# Substitutions in a minibinder against a Variovorax DUF202 protein

The starting design is an 86-residue minibinder with two helices joined by a loop. Its target is a DUF202 domain-containing protein from Variovorax, possibly just one domain of it, and the design has no reliably modelled position against it. All structures and binding effects described here are computed, not measured.

Target sequence: MNAAEVLDAAPESVSGDPAEEYKGVCDFMRLYATLRFYQLALLLGTTGSIITALSSHAVRSSFARAELLKTGGLVISLAFLVMEFRSTTYWHRLRDRGNALAQQLRYLRFPTPSRWNPLTTSGAGFYLHAVVSALWLASLFLRLQPPA

Starting design: MDDDEEFDIALLAFVEFQLATAVVLIKIDKKAEKTFRKPPKSSSHGGEEAPEEAAEAAEEVLEIIIKATVVAQISFFVYFYKRRRK

Co-folded model of the target and the binder:
């Protein structure tokens, strides 16, 4: 007895619709790309605001205030570095899934350059966050101050 | 309020704002991760969930957060820019 007759026309092979899954993957890829851009913009804006505060007379004349701002800069940039790494990792997983579905659907596939290549968005983003973090760390050890 | 005390309060508020923003972004990322990790095959239609709807809901929340953080970031930048003259 083969109940094959209904077996799969039935209630939809559940989540076996590759075109629907492909759309979902692409939507999440867009979400993570937006998130990564937002994180970069906040990092740059925060860095600029902290540098502006460090150039004020009240901070330049106070070791405690300068130390607070530099430490805050380091902590915040490290948090954004971790978030950039996580977001990029998930974006690449989504891309790989989308390429598998695109091959099945005969769609064009996304390019797959190395994530560590500094000419890609993923590599450039990670290295930018790392450089900002390193500069904050150096500013603490070298006691750097922006000019007035 | 003393000028030095006001400045110290503004510094702490700025640090708290940046940390809160980072925490909110991490929470959004973790929710998206959990949604992606669960294969969509298992819930095709029992519950009406379309991946497009989940992505749209996440985008709406992100837009609200972006607007709020942009306004706050501009306010802090202007405040520190004006203070740099003191």
């Amino acid at each position: 007895m083969n109940a094959a007759e209904v077996l799969d026309a039935a209630p939809e092979s559940v989540s076996g619709d590759p075109a629907e899954e492909y759309k979902g993957v692409c939507d999440f890829m867009r979400l993570y790309a937006t998130l990564r851009f937002y994180q970069l913009a906040l990092l740059l804006g925060t860095t600029g605001s902290i540098i502006t505060a460090l150039s004020s007379h009240a901070v330049r004349s106070s070791f405690a205030r300068a130390e607070l701002l530099k430490t805050g800069g380091l902590v915040i940039s490290l948090a954004f570095l971790v978030m950039e790494f996580r977001s990029t990792t998930y974006w690449h997983r989504l891309r790989d899934r989308g390429n598998a579905l695109a091959q099945q659907l005969r769609y064009l596939r996304f390019p797959t350059p190395s994530r560590w290549n500094p000419l890609t968005t993923s590599g450039a983003g990670f290295y930018l966050h790392a450089v900002v973090s390193a500069l904050w760390l150096a500013s603490l050890f070298l006691r750097l101050q922006p000019p007035a | 309020m003393d000028d030095d005390e006001e400045f110290d309060i503004a510094l702490l508020a700025f640090v708290e704002f940046q940390l809160a923003t980072a925490v909110v972004l991490i929470k959004i990322d973790k929710k998206a991760e959990k949604t992606f990790r669960k294969p969509p095959k298992s819930s095709s239609h029992g519950g009406e969930e379309a991946p497009e709807e989940a992505a749209e809901a996440a985008e709406e929340v992100l837009e609200i957060i972006i607007k709020a953080t942009v306004v706050a970031q501009i306010s802090f930048f202007v405040y520190f820019y004006k203070r740099r003259r003191k």

Each trial adds substitutions to the running best, which begins as the starting design. Substituted residues always belong to the binder.

## Trial 1: K41Q, Y79F, R84D

When K41Q, Y79F and R84D are introduced, predicted binding declines. The loop loses a positive charge, while helix 2 loses a hydroxyl and has a charge reversed. The binder's placement is uncertain before and after, so contacts cannot explain the decline.

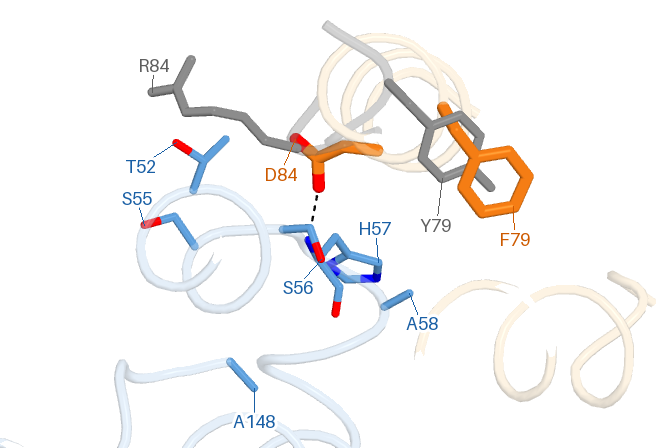
R84D and Y79F, with old side chains gray, new ones orange and target residues, including T52, S55 and S56, blue. These views use one predicted model apiece and draw its polar contacts as dashes; some don't hold up in repeat predictions, and the text doesn't count them.

## Trial 2: D4S, F7W, L62R

The predicted affinity conferred by D4S, F7W and L62R trails that of the running best. Helix 1 loses an acid and gains a larger ring, and a hydrophobic position on helix 2 becomes charged. No dependable pose shows which matters.

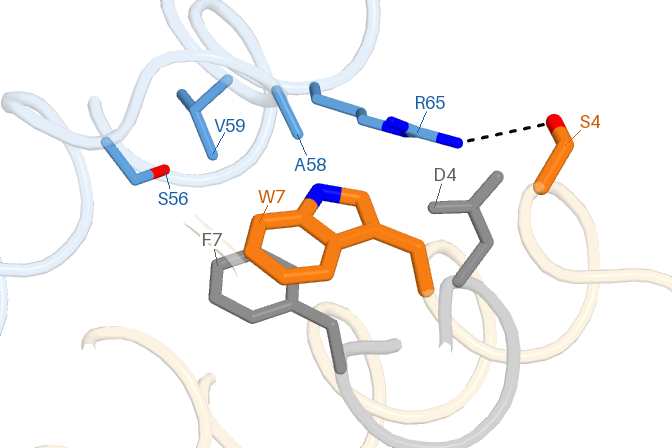
F7W and D4S with target residues S56, A58, V59 and R65.

## Trial 3: F7I, Q18N, F36H

F7I, Q18N and F36H are expected to weaken binding. All lie on helix 1, replacing one phenyl ring with a branched chain and another with a polar ring, and shortening an amide side chain. Their partners remain unknown.

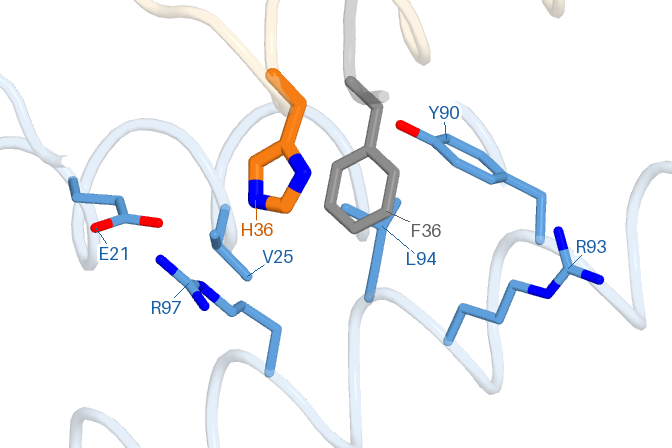
F36H with target residues V25, Y90, L94 and R97.

## Trial 4: L11M, F36Y, S44T

With L11M, F36Y and S44T, predicted binding holds about steady, although a defined pose now appears. On helix 1, M11 rests against the target's R65, L68 and L69, and Y36 against its V25, F28, Y90, L94 and R97. Both surfaces offer hydrophobic contact, suiting a flexible methionine and an aromatic ring. T44, in the loop, finds no lasting partner. These contacts bring no clear gain, so the substitutions are not kept.

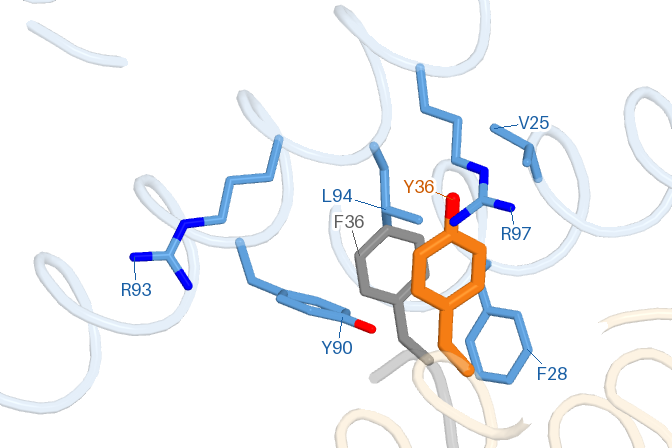
F36Y with target residues V25, F28, Y90, L94 and R97.

## Trial 5: K41M, E52K, R84I

The modelled affinity with K41M, E52K and R84I roughly equals that of the running best. Positive residues in the loop and late in helix 2 become hydrophobic, and a charge early in helix 2 is reversed. Like the starting design, this variant has no settled position.

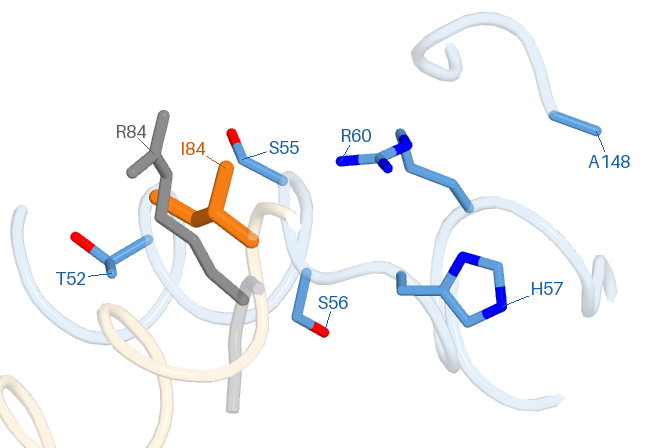
R84I with target residues T52, S55, S56 and A148.

## Trial 6: D8V, L62Y, I66Q

D8V, L62Y and I66Q are expected to reduce binding. Helix 1 trades an acid for valine, which is less comfortable in helices, and neighboring hydrophobic positions on helix 2 gain polar groups. The pose is too uncertain to reveal a cause.

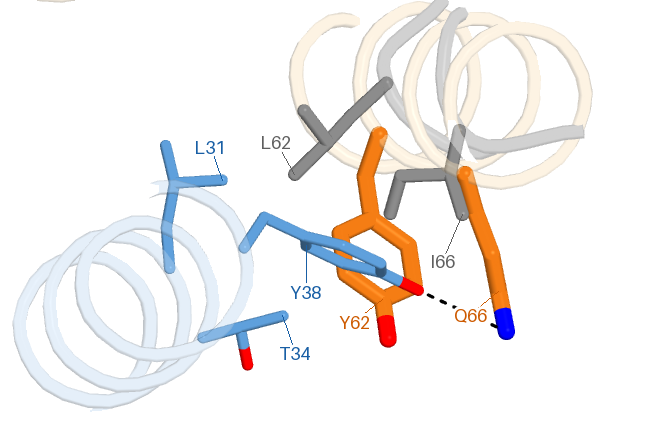
L62Y and I66Q with target residues L31, T34 and Y38, the old binder laid onto the new pose.

## Trial 7: D29N, E59M, F80K

When D29N, E59M and F80K enter the running best, computed binding falls. Each helix loses a negative charge, and lysine replaces a ring late in helix 2. There are no trustworthy contacts to compare.

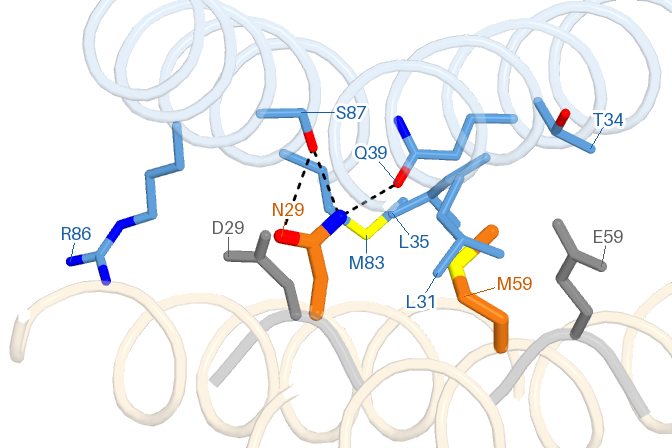
D29N and E59M with target residues L31, L35, M83 and R86.

## Trial 8: F14Y, I26T, F36R

The predicted affinity with F14Y, I26T and F36R is below that of the running best. Each makes helix 1 more polar. A loss of hydrophobic surface could be responsible, but the binder's location remains unresolved.

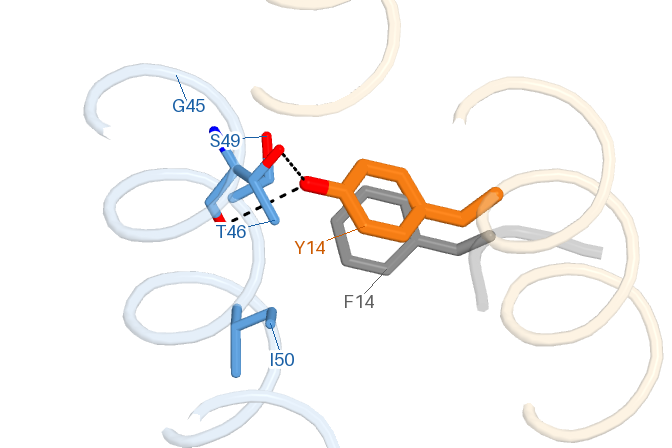
F14Y with target residues G45, T46, S49 and I50.

## Trial 9: D4E, F14M, K86P

D4E, F14M and K86P are expected to weaken binding. On helix 1 an acid lengthens and a ring becomes a flexible chain, while the terminal lysine becomes proline. The model offers no firm contacts to account for the result.

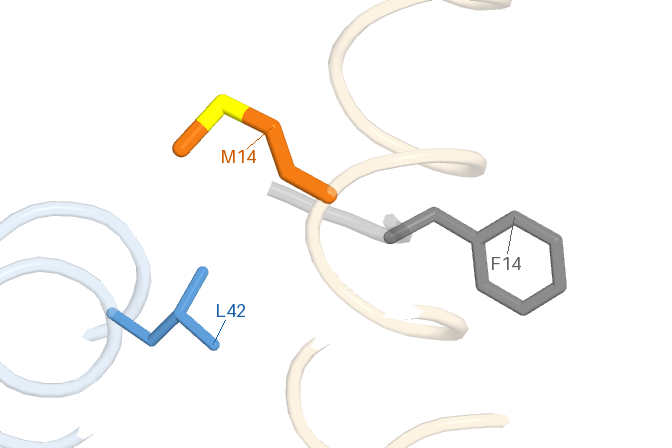
F14M with target residue L42, the old binder laid onto the new pose.

## Trial 10: A32M, K41S, Y81R

After A32M, K41S and Y81R, predicted binding stays about level. Helix 1 gains bulk, the loop loses a positive charge and helix 2 gains one. With the pose still undefined, this says little about what the target tolerates.

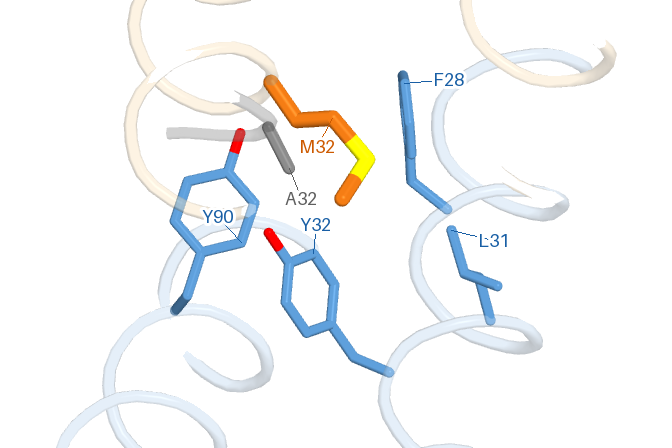
A32M with target residues F28, L31, Y32 and Y90.

## Trial 11: A32N, E59I, K86R

The computed affinity with A32N, E59I and K86R approximately matches that of the running best. Helix 1 gains an amide, helix 2 exchanges an acid for a hydrophobic group, and the terminal residue stays positive. No clear interface forms.

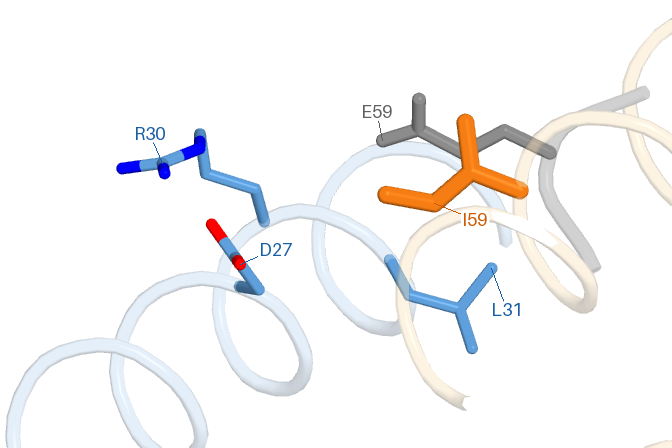
E59I with target residues D27, R30 and L31.

## Trial 12: F7Y, Q18K, L19V

F7Y, Q18K and L19V are expected to lower binding. They add a hydroxyl and a positive charge to helix 1 and shorten a hydrophobic side chain. None can be tied to a target partner with confidence.

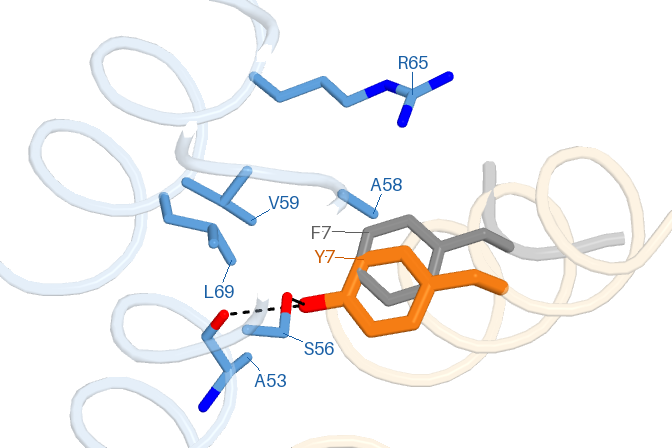
F7Y with target residues A58, V59, R65 and L69.

## Trial 13: A32T, L62V, F80Y

When A32T, L62V and F80Y are introduced, modelled binding declines. Threonine on helix 1 and valine on helix 2 both branch close to the backbone, which can destabilize a helix, and position 80 gains a hydroxyl. Without a reliable pose, the cause stays open.

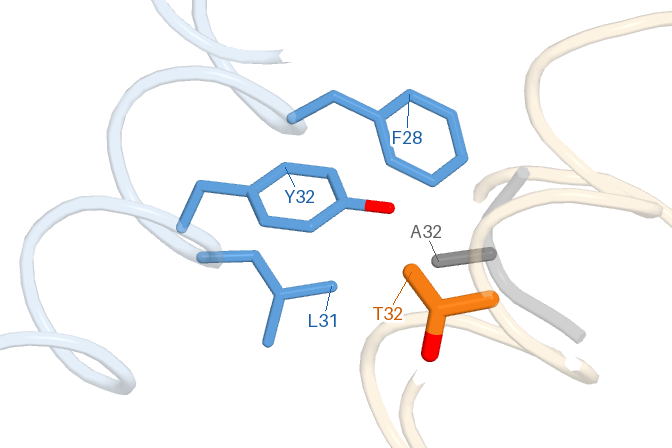
A32T with target residues F28, L31 and Y32.

## Trial 14: D8G, D29Q, E59P

The predicted affinity with D8G, D29Q and E59P falls short of the running best. All remove acids, and glycine in helix 1 and proline in helix 2 tend to disrupt helices. Damage to the fold is plausible, though no contacts support an explanation.

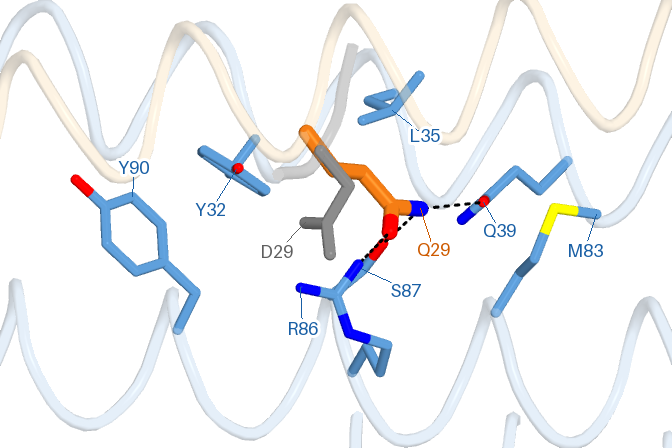
D29Q with target residues Y32, M83, R86 and Y90.

## Trial 15: L19I, L62I, F77M

L19I, L62I and F77M are expected to leave binding much as it is. This variant does adopt a defined pose. M77, on helix 2, lies against the target's G48, S49 and T52, whose small size leaves room for a long side chain. Neither I19 on helix 1 nor I62 on helix 2 holds a steady contact. The starting design remains the running best.

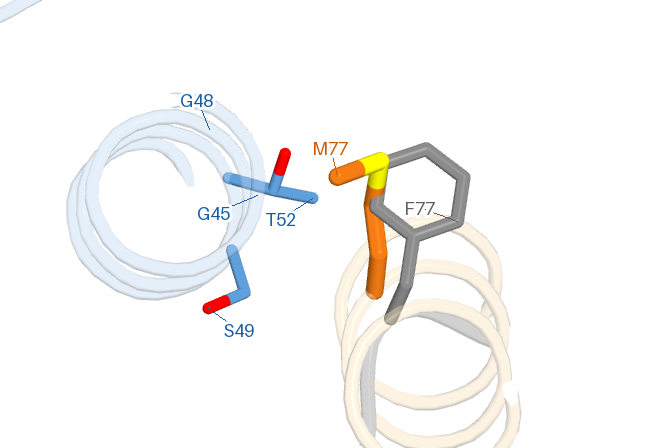
F77M with target residues G48, S49 and T52.

## Trial 16: P51M, L62I, F80Y

With P51M, L62I and F80Y, all on helix 2, predicted binding drops. Methionine replaces a rigid proline near the start of the helix, and placement is again uncertain. L62I also appears in the neutral trial 15 and F80Y in the weaker trial 13, which casts suspicion on F80Y without isolating it.

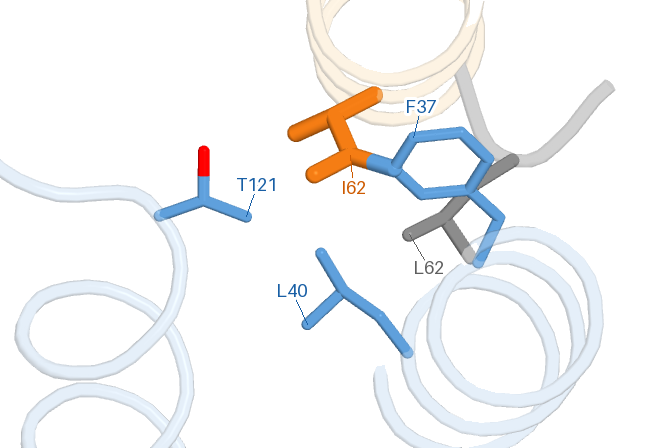
L62I with target residues F37, L40 and T121, the old binder laid onto the new pose.

## Trial 17: E33Q, F36Y, I66F

The predicted affinity conferred by E33Q, F36Y and I66F exceeds that of the running best, and the previously unplaced binder takes up a defined pose. On helix 1, the now uncharged Q33 lies against the target's Y90, while Y36 meets its V25, F28 and L94. On helix 2, F66 covers the target's Y38, A41 and L42.

Aromatic rings on these largely hydrophobic patches may anchor both helices. However, Y36 reaches much the same patch in trial 4 without a clear gain, so the credit belongs to the combination. All three substitutions are carried forward.

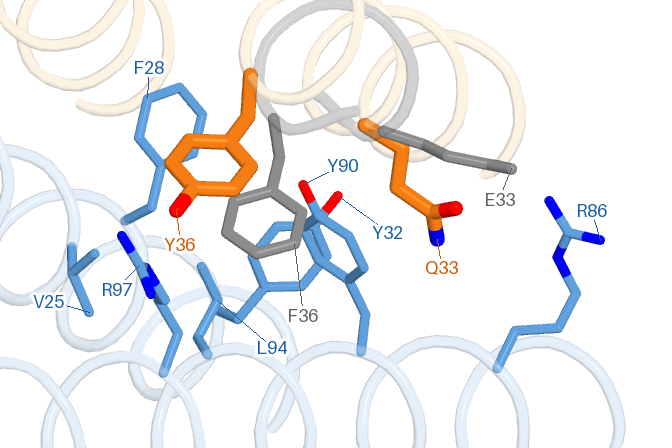
F36Y and E33Q with target residues V25, F28, Y90 and L94.

## Trial 18: F7I, L62M, E63K

F7I, L62M and E63K are expected to improve binding greatly over the running best. On helix 1, F7 touches the target's A58, V59 and R65, whereas the smaller I7 keeps only R65. On helix 2, L62 meets the target's T34, L35 and Y38, and M62 exchanges T34 for L31. Its flexible, unbranched chain may fit this hydrophobic stretch better. Position 63 only grazes the target's Y38 with either charge.

The interface also shifts elsewhere. Binder L11 gains target V59, perhaps using space vacated by F7. Binder L19 gains target V75, and binder Q73 forms a hydrogen bond to the backbone of target L42. Meanwhile, binder Q18, E59 and R84 lose their packing against target T46, L31 and S56, respectively.

No substitution is isolated, and F7I also occurs in the weaker trial 3, so its value may depend on context. All three are kept.

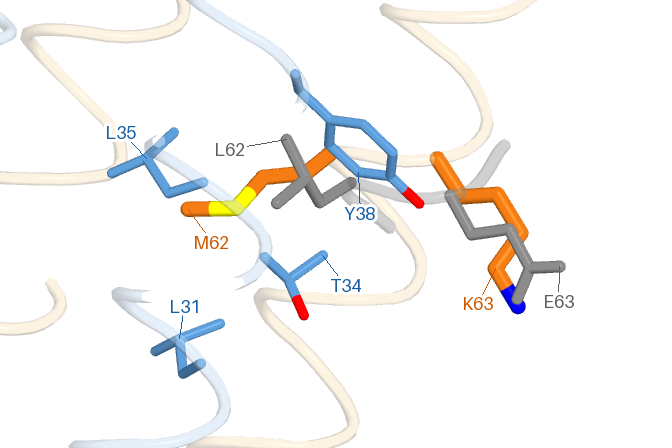
L62M and E63K with target residues L31, T34, L35 and Y38.

## The resulting design

The overall best comes from trial 18 and carries F7I, E33Q, F36Y, L62M, E63K and I66F. It is predicted to bind far better than the start, with a confidently modelled interface.

Final design: MDDDEEIDIALLAFVEFQLATAVVLIKIDKKAQKTYRKPPKSSSHGGEEAPEEAAEAAEEVMKIIFKATVVAQISFFVYFYKRRRK

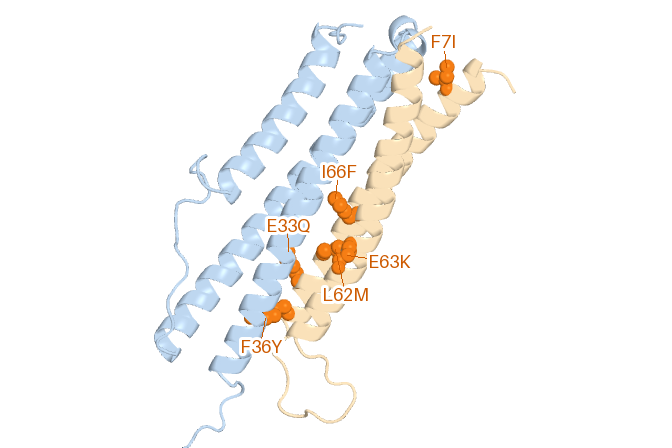
The whole final complex, with the target pale blue, the binder pale orange and side chains that differ from the start as orange spheres.

## What this target wants from a binder

The predictions favor two helices presenting long hydrophobic faces to a mostly helical site. An aromatic at binder position 36 suits the target's V25, F28, Y90 and L94, with a neutral Q33 alongside. Methionine at 62 and phenylalanine at 66 suit the target stretch from L31 to L42.

Further hydrophobic contact comes from binder I7 and L11 around target R65, F14 on target T46, S49 and I50, and L19 on target V75 and I76. The binder's F76, F77 and F80 together cover the target's S49, T52, A53 and V59.

Polar residues are favored where they have partners. Binder D4 and D8 form salt bridges with target R65, D29 with target R86, and E59 with target R30. Binder E52 pairs with target K23, though it sits near the like-charged target D27. The amides of binder Q18 and Q73 suit hydrogen bonding to target T46.

The predictions discourage replacing D4, D8, F14, Q18, D29 or F80, since every trial altering one fares worse. Those trials mix substitutions and lack reliable poses, so the warning is tentative. The same caution applies to avoiding charged residues at binder positions 36 and 62, and glycine or proline in the middle of the helices.